# A nanobody on the surface of a DUF306 protein

The surface covered by the nanobody in this study consisted mainly of short stretches of β-strand and a neighbouring loop, with a helix at one edge. It belonged to a DUF306 domain-containing protein from Ascidiaceihabitans and mixed charged, polar and hydrophobic side chains. All structures and binding outcomes described here were predicted, and none has experimental support.

Target sequence: MKYLAFVLAFYATACTSDDVSQYDSTADTVWTLVTLDGTPFPAKATLTFPTSGQLAGRAPCNAYRAEQTAPYPAFAAGPILSTKAACPNLPLEQRYLKALGEVTHADITKTTLILTSTNGRTLQFKPDD

Starting nanobody: DVQLVESGGGLVNPGGSLRLSCAASGRTSSIYYMGWFRQAPGKEREFVVAISRDGIAYDAVSLEGRFTISRDNAKNTVYLQINSLRPEDTAVYYCASTERGIVFFLARPEYWDYWGQGTLVTVSS

The predicted pose of the binder on its target:
């Protein structure tokens, strides 16, 4: 067995993509942002976990994506990449995506997804209808 | 079999702007993304922006939209417009290209097939 197989066994036994995507009720749940830091978010923002180690969604103006490989209940978005459309809600988009890059913990159920940081940052989502 | 040549680096004042160029030659028809990374002293290469062959641009959200990629297909050249320069933008800026179209991997330096030599941008303090 080659050395990469030994590393893959490490992923398969202890660190096999045990990220938040494995605790999503289905891999295709679309999470819609309800509140940012306790305040209703006045624009559409969505979050999905298309496959293990990835997150993606629609912010108010742009599509975005990042890697997310931290083991649940930890959460750590890698560099967030977005398209570059301008629209009136760009300030709200920037607030959302900044917050998403700062959160470090996830709590997911069938009906809620809550992302938080130690500095009081909170993102609350519900499944999209 | 793709060559990338950057130009346009230099010393600039805080708040200023700078435009970098990257000319591609060789098997340019194979390129799916062209993009820019940067490397500050003591740090790893960091994704900045990329543009697809179809003209779809992606930027790193952490850079707050201050970095804009554009391209001139007739010249096989991409440009990096850097606005509102800050001392922390001081870095060597690298042009890169990849044949692969997987957006999730654009921030990974190892997914880029060809690299330029880099051009230094210094923002005075």

Numbering runs sequentially along each chain, without an antibody scheme. At the start, the binder's CDR2 lay along target residues S82 to K84, while CDR3 covered target Q54, L55, R65 to E67, P79 and L81. In the framework, F47 rested on target L81, V61 met target I80 and L97, and the backbone of F67 hydrogen-bonded to target K84. Each trial altered the incumbent, the best design so far, and was compared with it.

## Trial 1: A57E, Y58L and F104W

In CDR2, A57 only grazed target S82 to K84, and Y58 lay against target T83. In CDR3, F104 covered target Q54, L55, R65 and A66. With A57E, Y58L and F104W, the binder was predicted to hold the target more firmly, and it became the incumbent.

E57 formed a salt bridge with target K84, which also gained a hydrogen bond from framework T68. L58 kept the T83 contact, while W104 left target A66 and reached P50 and A56. Better pairing of the lysine plausibly helped, although no replacement was tested alone.

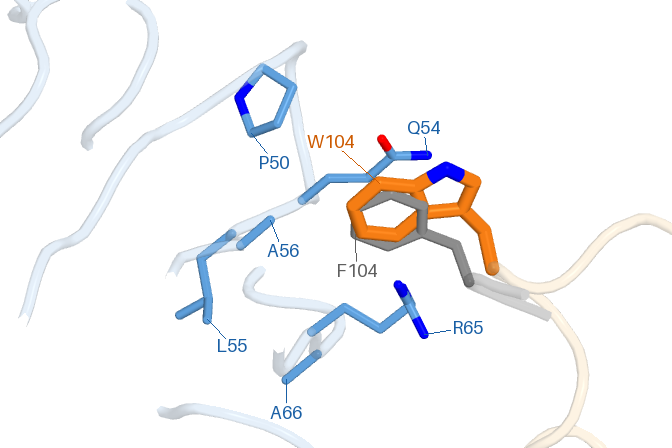
F104W beside target P50, Q54, L55, A56, R65 and A66, with the old side chain gray, the new one orange and the target's residues blue. Each close-up shows one of several predicted models, with close polar atoms joined by dashes; the discussion ignores those that don't recur across predictions.

## Trial 2: D59R, L106M and R108V

Binder D59 shared a backbone hydrogen bond with target S82 and a salt bridge with target K84. Binder L106 rested on target L81, and R108 paired with target E67. With D59R, L106M and R108V, predicted affinity fell sharply.

No reliable pose emerged, so the new contacts were unknown. Removing both salt-bridging side chains and putting a positive charge near K84 was a likely cause.

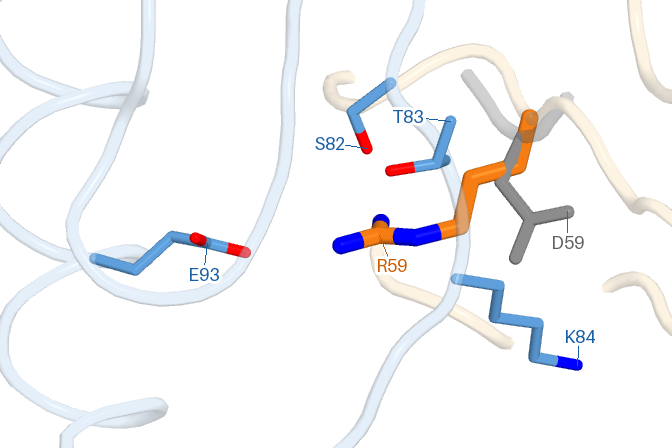
D59R with target S82, T83, K84 and E93.

## Trial 3: E57L, D59G and R108G

Binder E57 and D59 both formed salt bridges with target K84, as R108 did with target E67. With E57L, D59G and R108G in place, the modelled binder fell far short of the incumbent.

L57 still touched K84 and G59 kept the backbone bond to target S82, but G108 made no lasting contact. L58 reached target L81, while T68 lost its bond to K84 and W104 left target Q54 and L55. Backbone pairing and nonpolar contact apparently could not compensate for the missing charges.

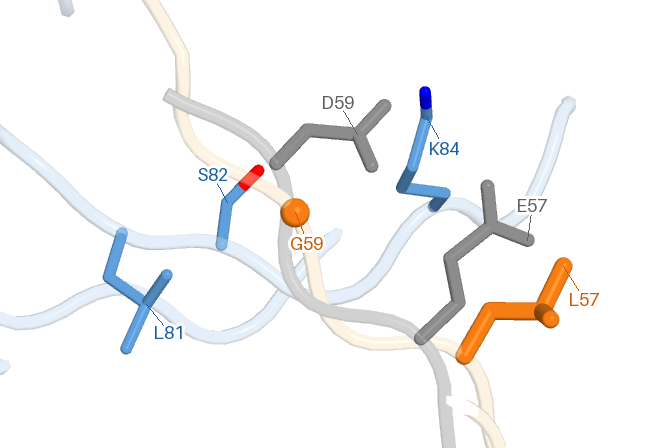
D59G and E57L near target L81, S82 and K84.

## Trial 4: D59E and W104A

Binder D59 engaged target S82 and K84, and W104 spread over target P50, Q54 to A56 and R65. For D59E with W104A, the computed change in binding was an increase, and this design took over as incumbent.

E59 preserved the aspartate's interactions, and A104 sat against target Q54 and A66. Binder V103 now reached target L81, and F105 met target E67. Removing the bulky indole may have let CDR3 settle differently, though the longer acid at 59 could also have contributed. In this incumbent, E57 touched K84 without a salt bridge.

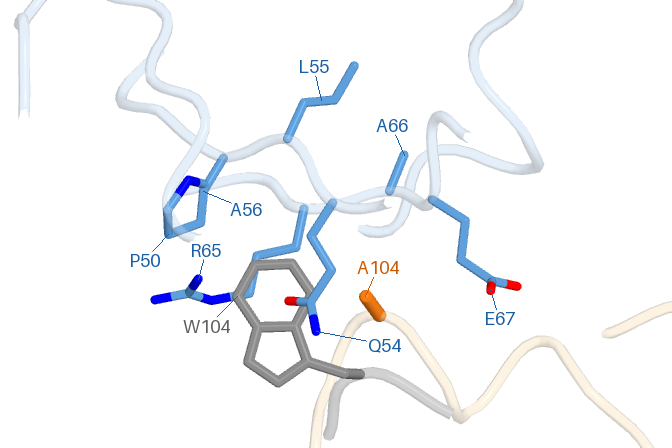
W104A among target P50, Q54, L55, A56, R65, A66 and E67.

## Trial 5: E57M, A107Y and R108Y

Binder E57 lay against target K84, A107 against target P79, and R108 was paired with target E67. With E57M, A107Y and R108Y installed, the design was expected to be a much inferior binder.

The complex could not be modelled with confidence. Lost charge complementarity or crowding by adjacent tyrosines may have been responsible.

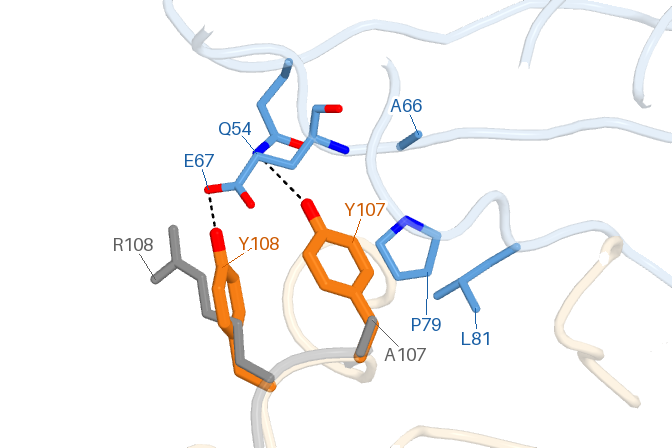
A107Y and R108Y with target Q54, A66, E67, P79 and L81.

## Trial 6: I56F and E57L

Binder I56 scarcely reached target T83, while E57 contacted target K84. For the variant with I56F and E57L, predicted binding deteriorated.

F56 settled on T83, but binder L58 lost its contact there, and L57 left K84 and only brushed target S82 and T83. The phenyl ring seemed to exchange one contact for another, while the lysine lost an acidic neighbour.

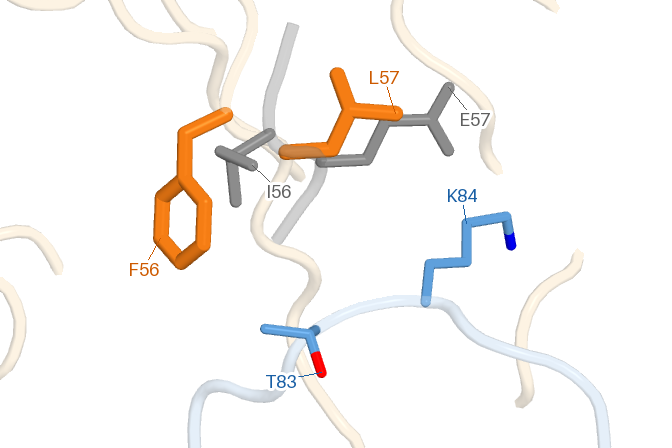
E57L and I56F beside target T83 and K84.

## Trial 7: L58S and F105H

Binder L58 rested on target T83, and F105 on target E67. With L58S and F105H, the binder was predicted to hold the target far less firmly.

S58 only grazed target S82, and H105 made marginal contact with Q54 and E67. Binder V103 also left target L81, and A104 left A66. Even threonine and glutamate offer carbon surfaces for packing, which the smaller, more polar replacements probably covered poorly.

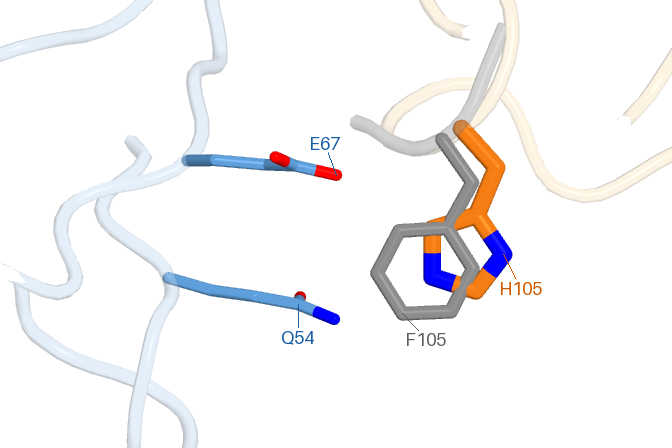
F105H near target Q54 and E67.

## Trial 8: E57F and R108N

Binder E57 touched target K84, and R108 both lay along target E67 and formed a salt bridge with it. With E57F and R108N, computed affinity dropped steeply.

F57 stayed against K84, and the backbone of binder G65 gained a hydrogen bond to it, but E59 no longer packed against that lysine. N108 hardly reached E67. Asparagine has neither the length nor the charge of arginine, which probably explained part of the loss.

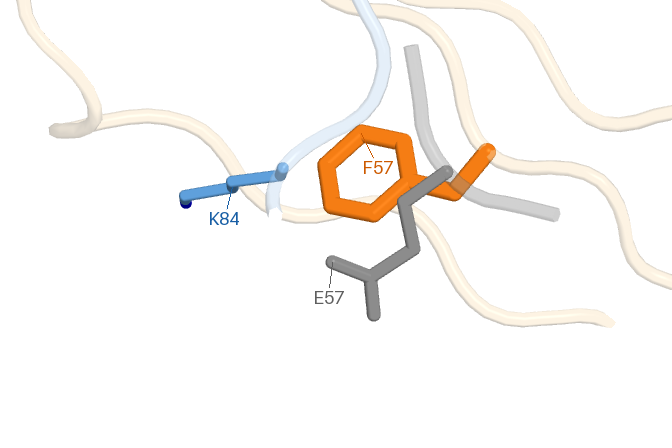
E57F beside target K84.

## Trial 9: L58I, A107G and R108E

Binder L58 contacted target T83, A107 contacted target P79, and R108 balanced the charge of target E67. With L58I, A107G and R108E in place, the design appeared in the model to bind far more weakly than the incumbent.

I58 spread across target L81 to T83, but G107 left P79, and E108 brought a negative charge close to E67. Binder V103 lost target L81, and A104 shifted from target Q54 and A66 to R65. Repulsion between the glutamates may have helped unseat CDR3.

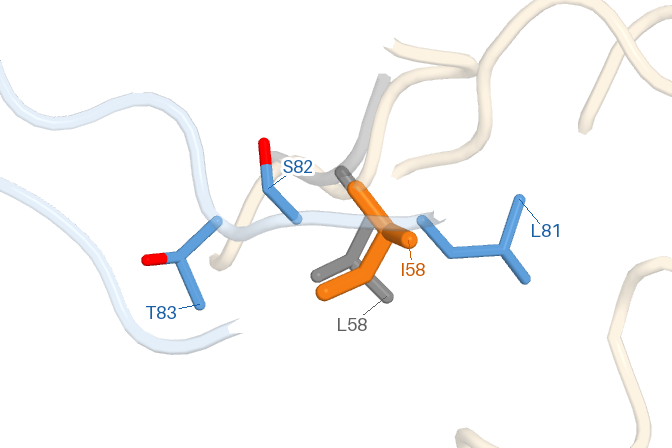
L58I with target L81, S82 and T83, the old binder superimposed on the new pose.

## Trial 10: I56S, L58H and L106I

Binder I56 and L106 only skimmed target T83 and L81 respectively, whereas L58 sat against T83. The predicted effect of I56S, L58H and L106I was a large decrease in binding.

S56 had no persistent contact, and H58 merely brushed target S82 and T83. I106 and A107 now met L81, but V103 left it, and A104 lost target Q54 and A66. As in trial 7, a polar residue at 58 accompanied poorer packing on T83, a possible contributor to the decline.

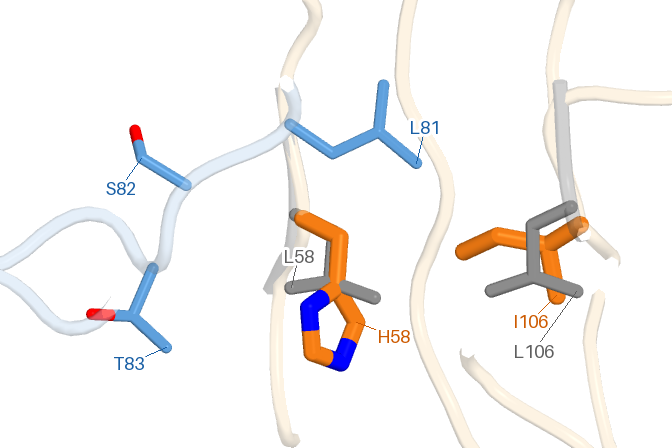
L58H and L106I near target L81, S82 and T83.

## Trial 11: A104S and R108Y

Binder A104 lay against target Q54 and A66, and R108 formed its salt bridge with target E67. With A104S and R108Y installed, the prediction was for an inferior binder.

S104 retained only A66. Y108 hydrogen-bonded to E67 and lay against both it and target P79. A neutral hydrogen bond may have been only a partial substitute for the ion pair, although the serine could have shared the cost.

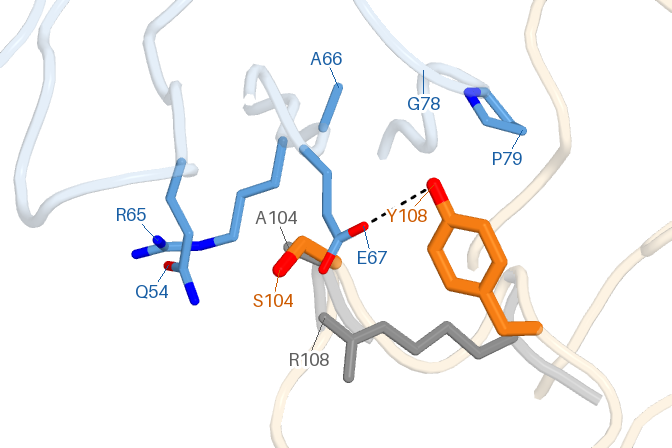
A104S and R108Y with target Q54, R65, A66, E67, G78 and P79.

## Trial 12: A104G and R108S

The same binder residues were replaced: A104, on target Q54 and A66, and R108, on target E67. For the variant with A104G and R108S, binding was computed to weaken.

The backbone of G104 hydrogen-bonded to Q54, and S108 to E67, but binder V103 left target L81 and F105 left E67. The new bonds apparently did not repay the lost packing and charge. Still, this trial and trial 11, both retaining a hydrogen bond to E67, gave milder predicted losses than the others that replaced R108.

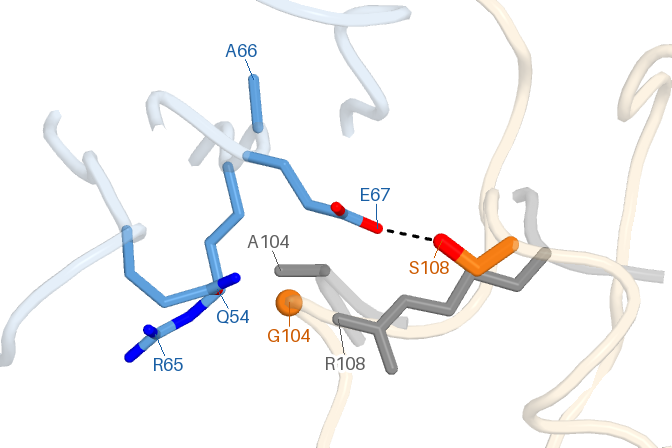
A104G and R108S beside target Q54, R65, A66 and E67.

## Trial 13: L58Y, E59D and F105R

Binder L58 touched target T83, E59 engaged target S82 and K84, and F105 lay on target E67. With L58Y, E59D and F105R, the modelled binder held the target much less firmly.

Y58 covered target L81 and T83, and D59 kept the glutamate's interactions. R105 formed no salt bridge and only grazed target Q54 and E67. Losing the phenyl ring's contact may have mattered, though the CDR2 reversions could not be excluded.

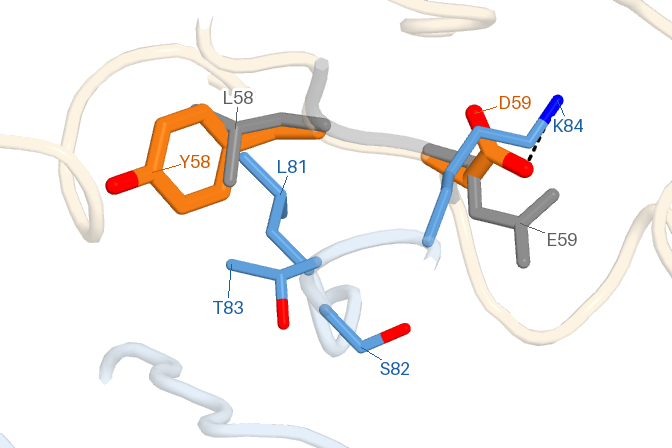
E59D and L58Y along target L81, S82, T83 and K84.

## Trial 14: L58Y, I102W and A104L

Binder L58 rested on target T83, I102 hardly met target Q54, and A104 contacted Q54 and A66. With L58Y, I102W and A104L, predicted affinity fell markedly.

Y58 kept T83, W102 found no stable partner, and L104 moved onto target R65. The contacts of binder V103 with target L81 and of F105 with target E67 disappeared. Both had also been absent with phenylalanine or tryptophan at 104, suggesting that bulk there hindered this seating of CDR3.

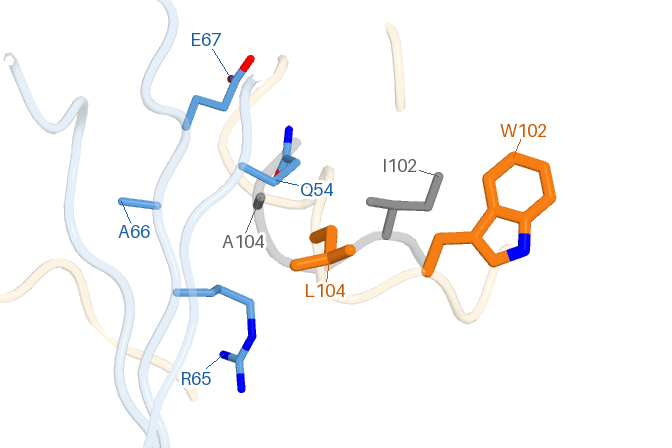
A104L and I102W with target Q54, R65, A66 and E67.

## Trial 15: E57D, L58Y and A107Y

Binder E57, L58 and A107 lay against target K84, T83 and P79 respectively. With E57D, L58Y and A107Y in place, the design was predicted to trail the incumbent by a wide margin.

D57 retained K84, Y58 spanned target L81 to T83, and Y107 kept P79 while adding packing and a hydrogen bond to target E67. These broader contacts did not explain the loss.

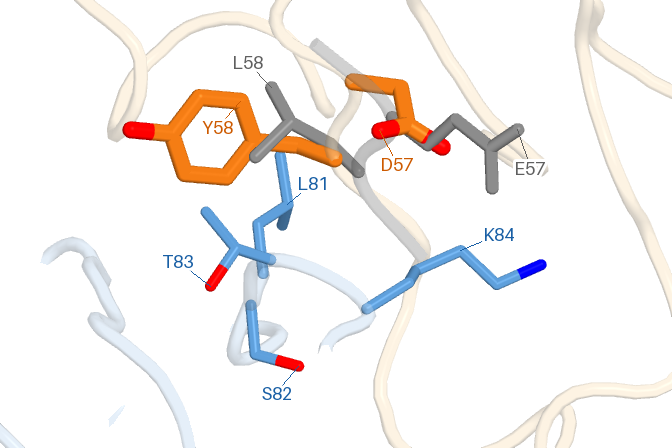
L58Y and E57D along target L81, S82, T83 and K84.

## Trial 16: E57D and L106M

Binder E57 contacted target K84, while L106 only brushed target L81. For E57D with L106M, the computed change was a large decrease in binding.

D57 still touched K84, and M106 now rested on L81, so the contacts offered no clear cause. E57D was shared with trial 15, hinting that side-chain length mattered, but it was never tested alone.

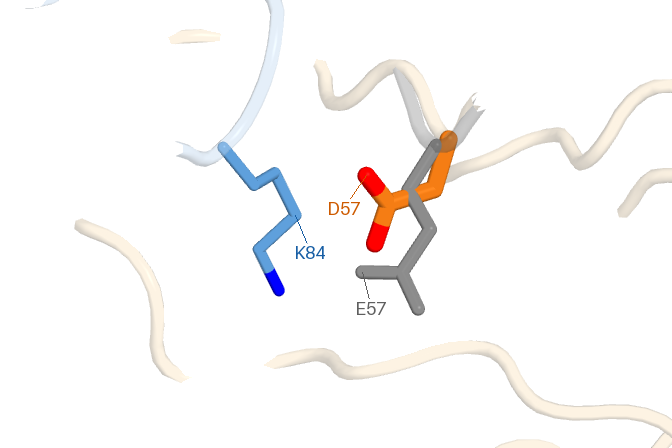
E57D beside target K84.

## The resulting design

The best design was that of trial 4. It differed from the start by A57E, Y58L, D59E and F104A, was predicted to bind better, and had a confidently modelled interface.

Final nanobody: DVQLVESGGGLVNPGGSLRLSCAASGRTSSIYYMGWFRQAPGKEREFVVAISRDGIELEAVSLEGRFTISRDNAKNTVYLQINSLRPEDTAVYYCASTERGIVAFLARPEYWDYWGQGTLVTVSS

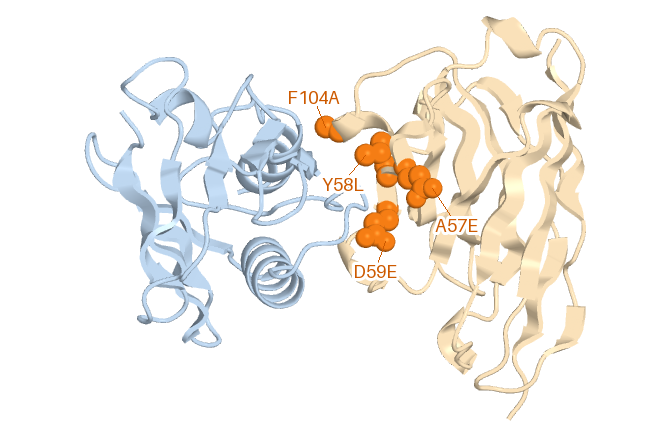
The final complex, with the target pale blue, the binder pale orange and the side chains that differ from the start as orange spheres.

## What the target asks of a binder

The predictions favored complementary charges at separate sites: binder E59 paired with target K84, with E57 alongside, and binder R108 paired with target E67. Backbone bonds from binder 59 to target S82 and from V61 to target I80 aligned the binder along the loop. Framework F47, V61, F67 and T68 supported the interface but were never varied.

For packing, the predictions favored binder L58 on target T83, V103 on R65 and L81, and F105 on E67. Alanine was preferred at binder 104, against target Q54 and A66, and at 107, against target P79.

They disfavored designs that neutralized or reversed the charges, shortened E57, put polar residues at 58 or 105, or added bulk at 102, 104 or 107. Because replacements always came in groups, these preferences remain inferences, and extra contacts alone did not ensure better predicted binding.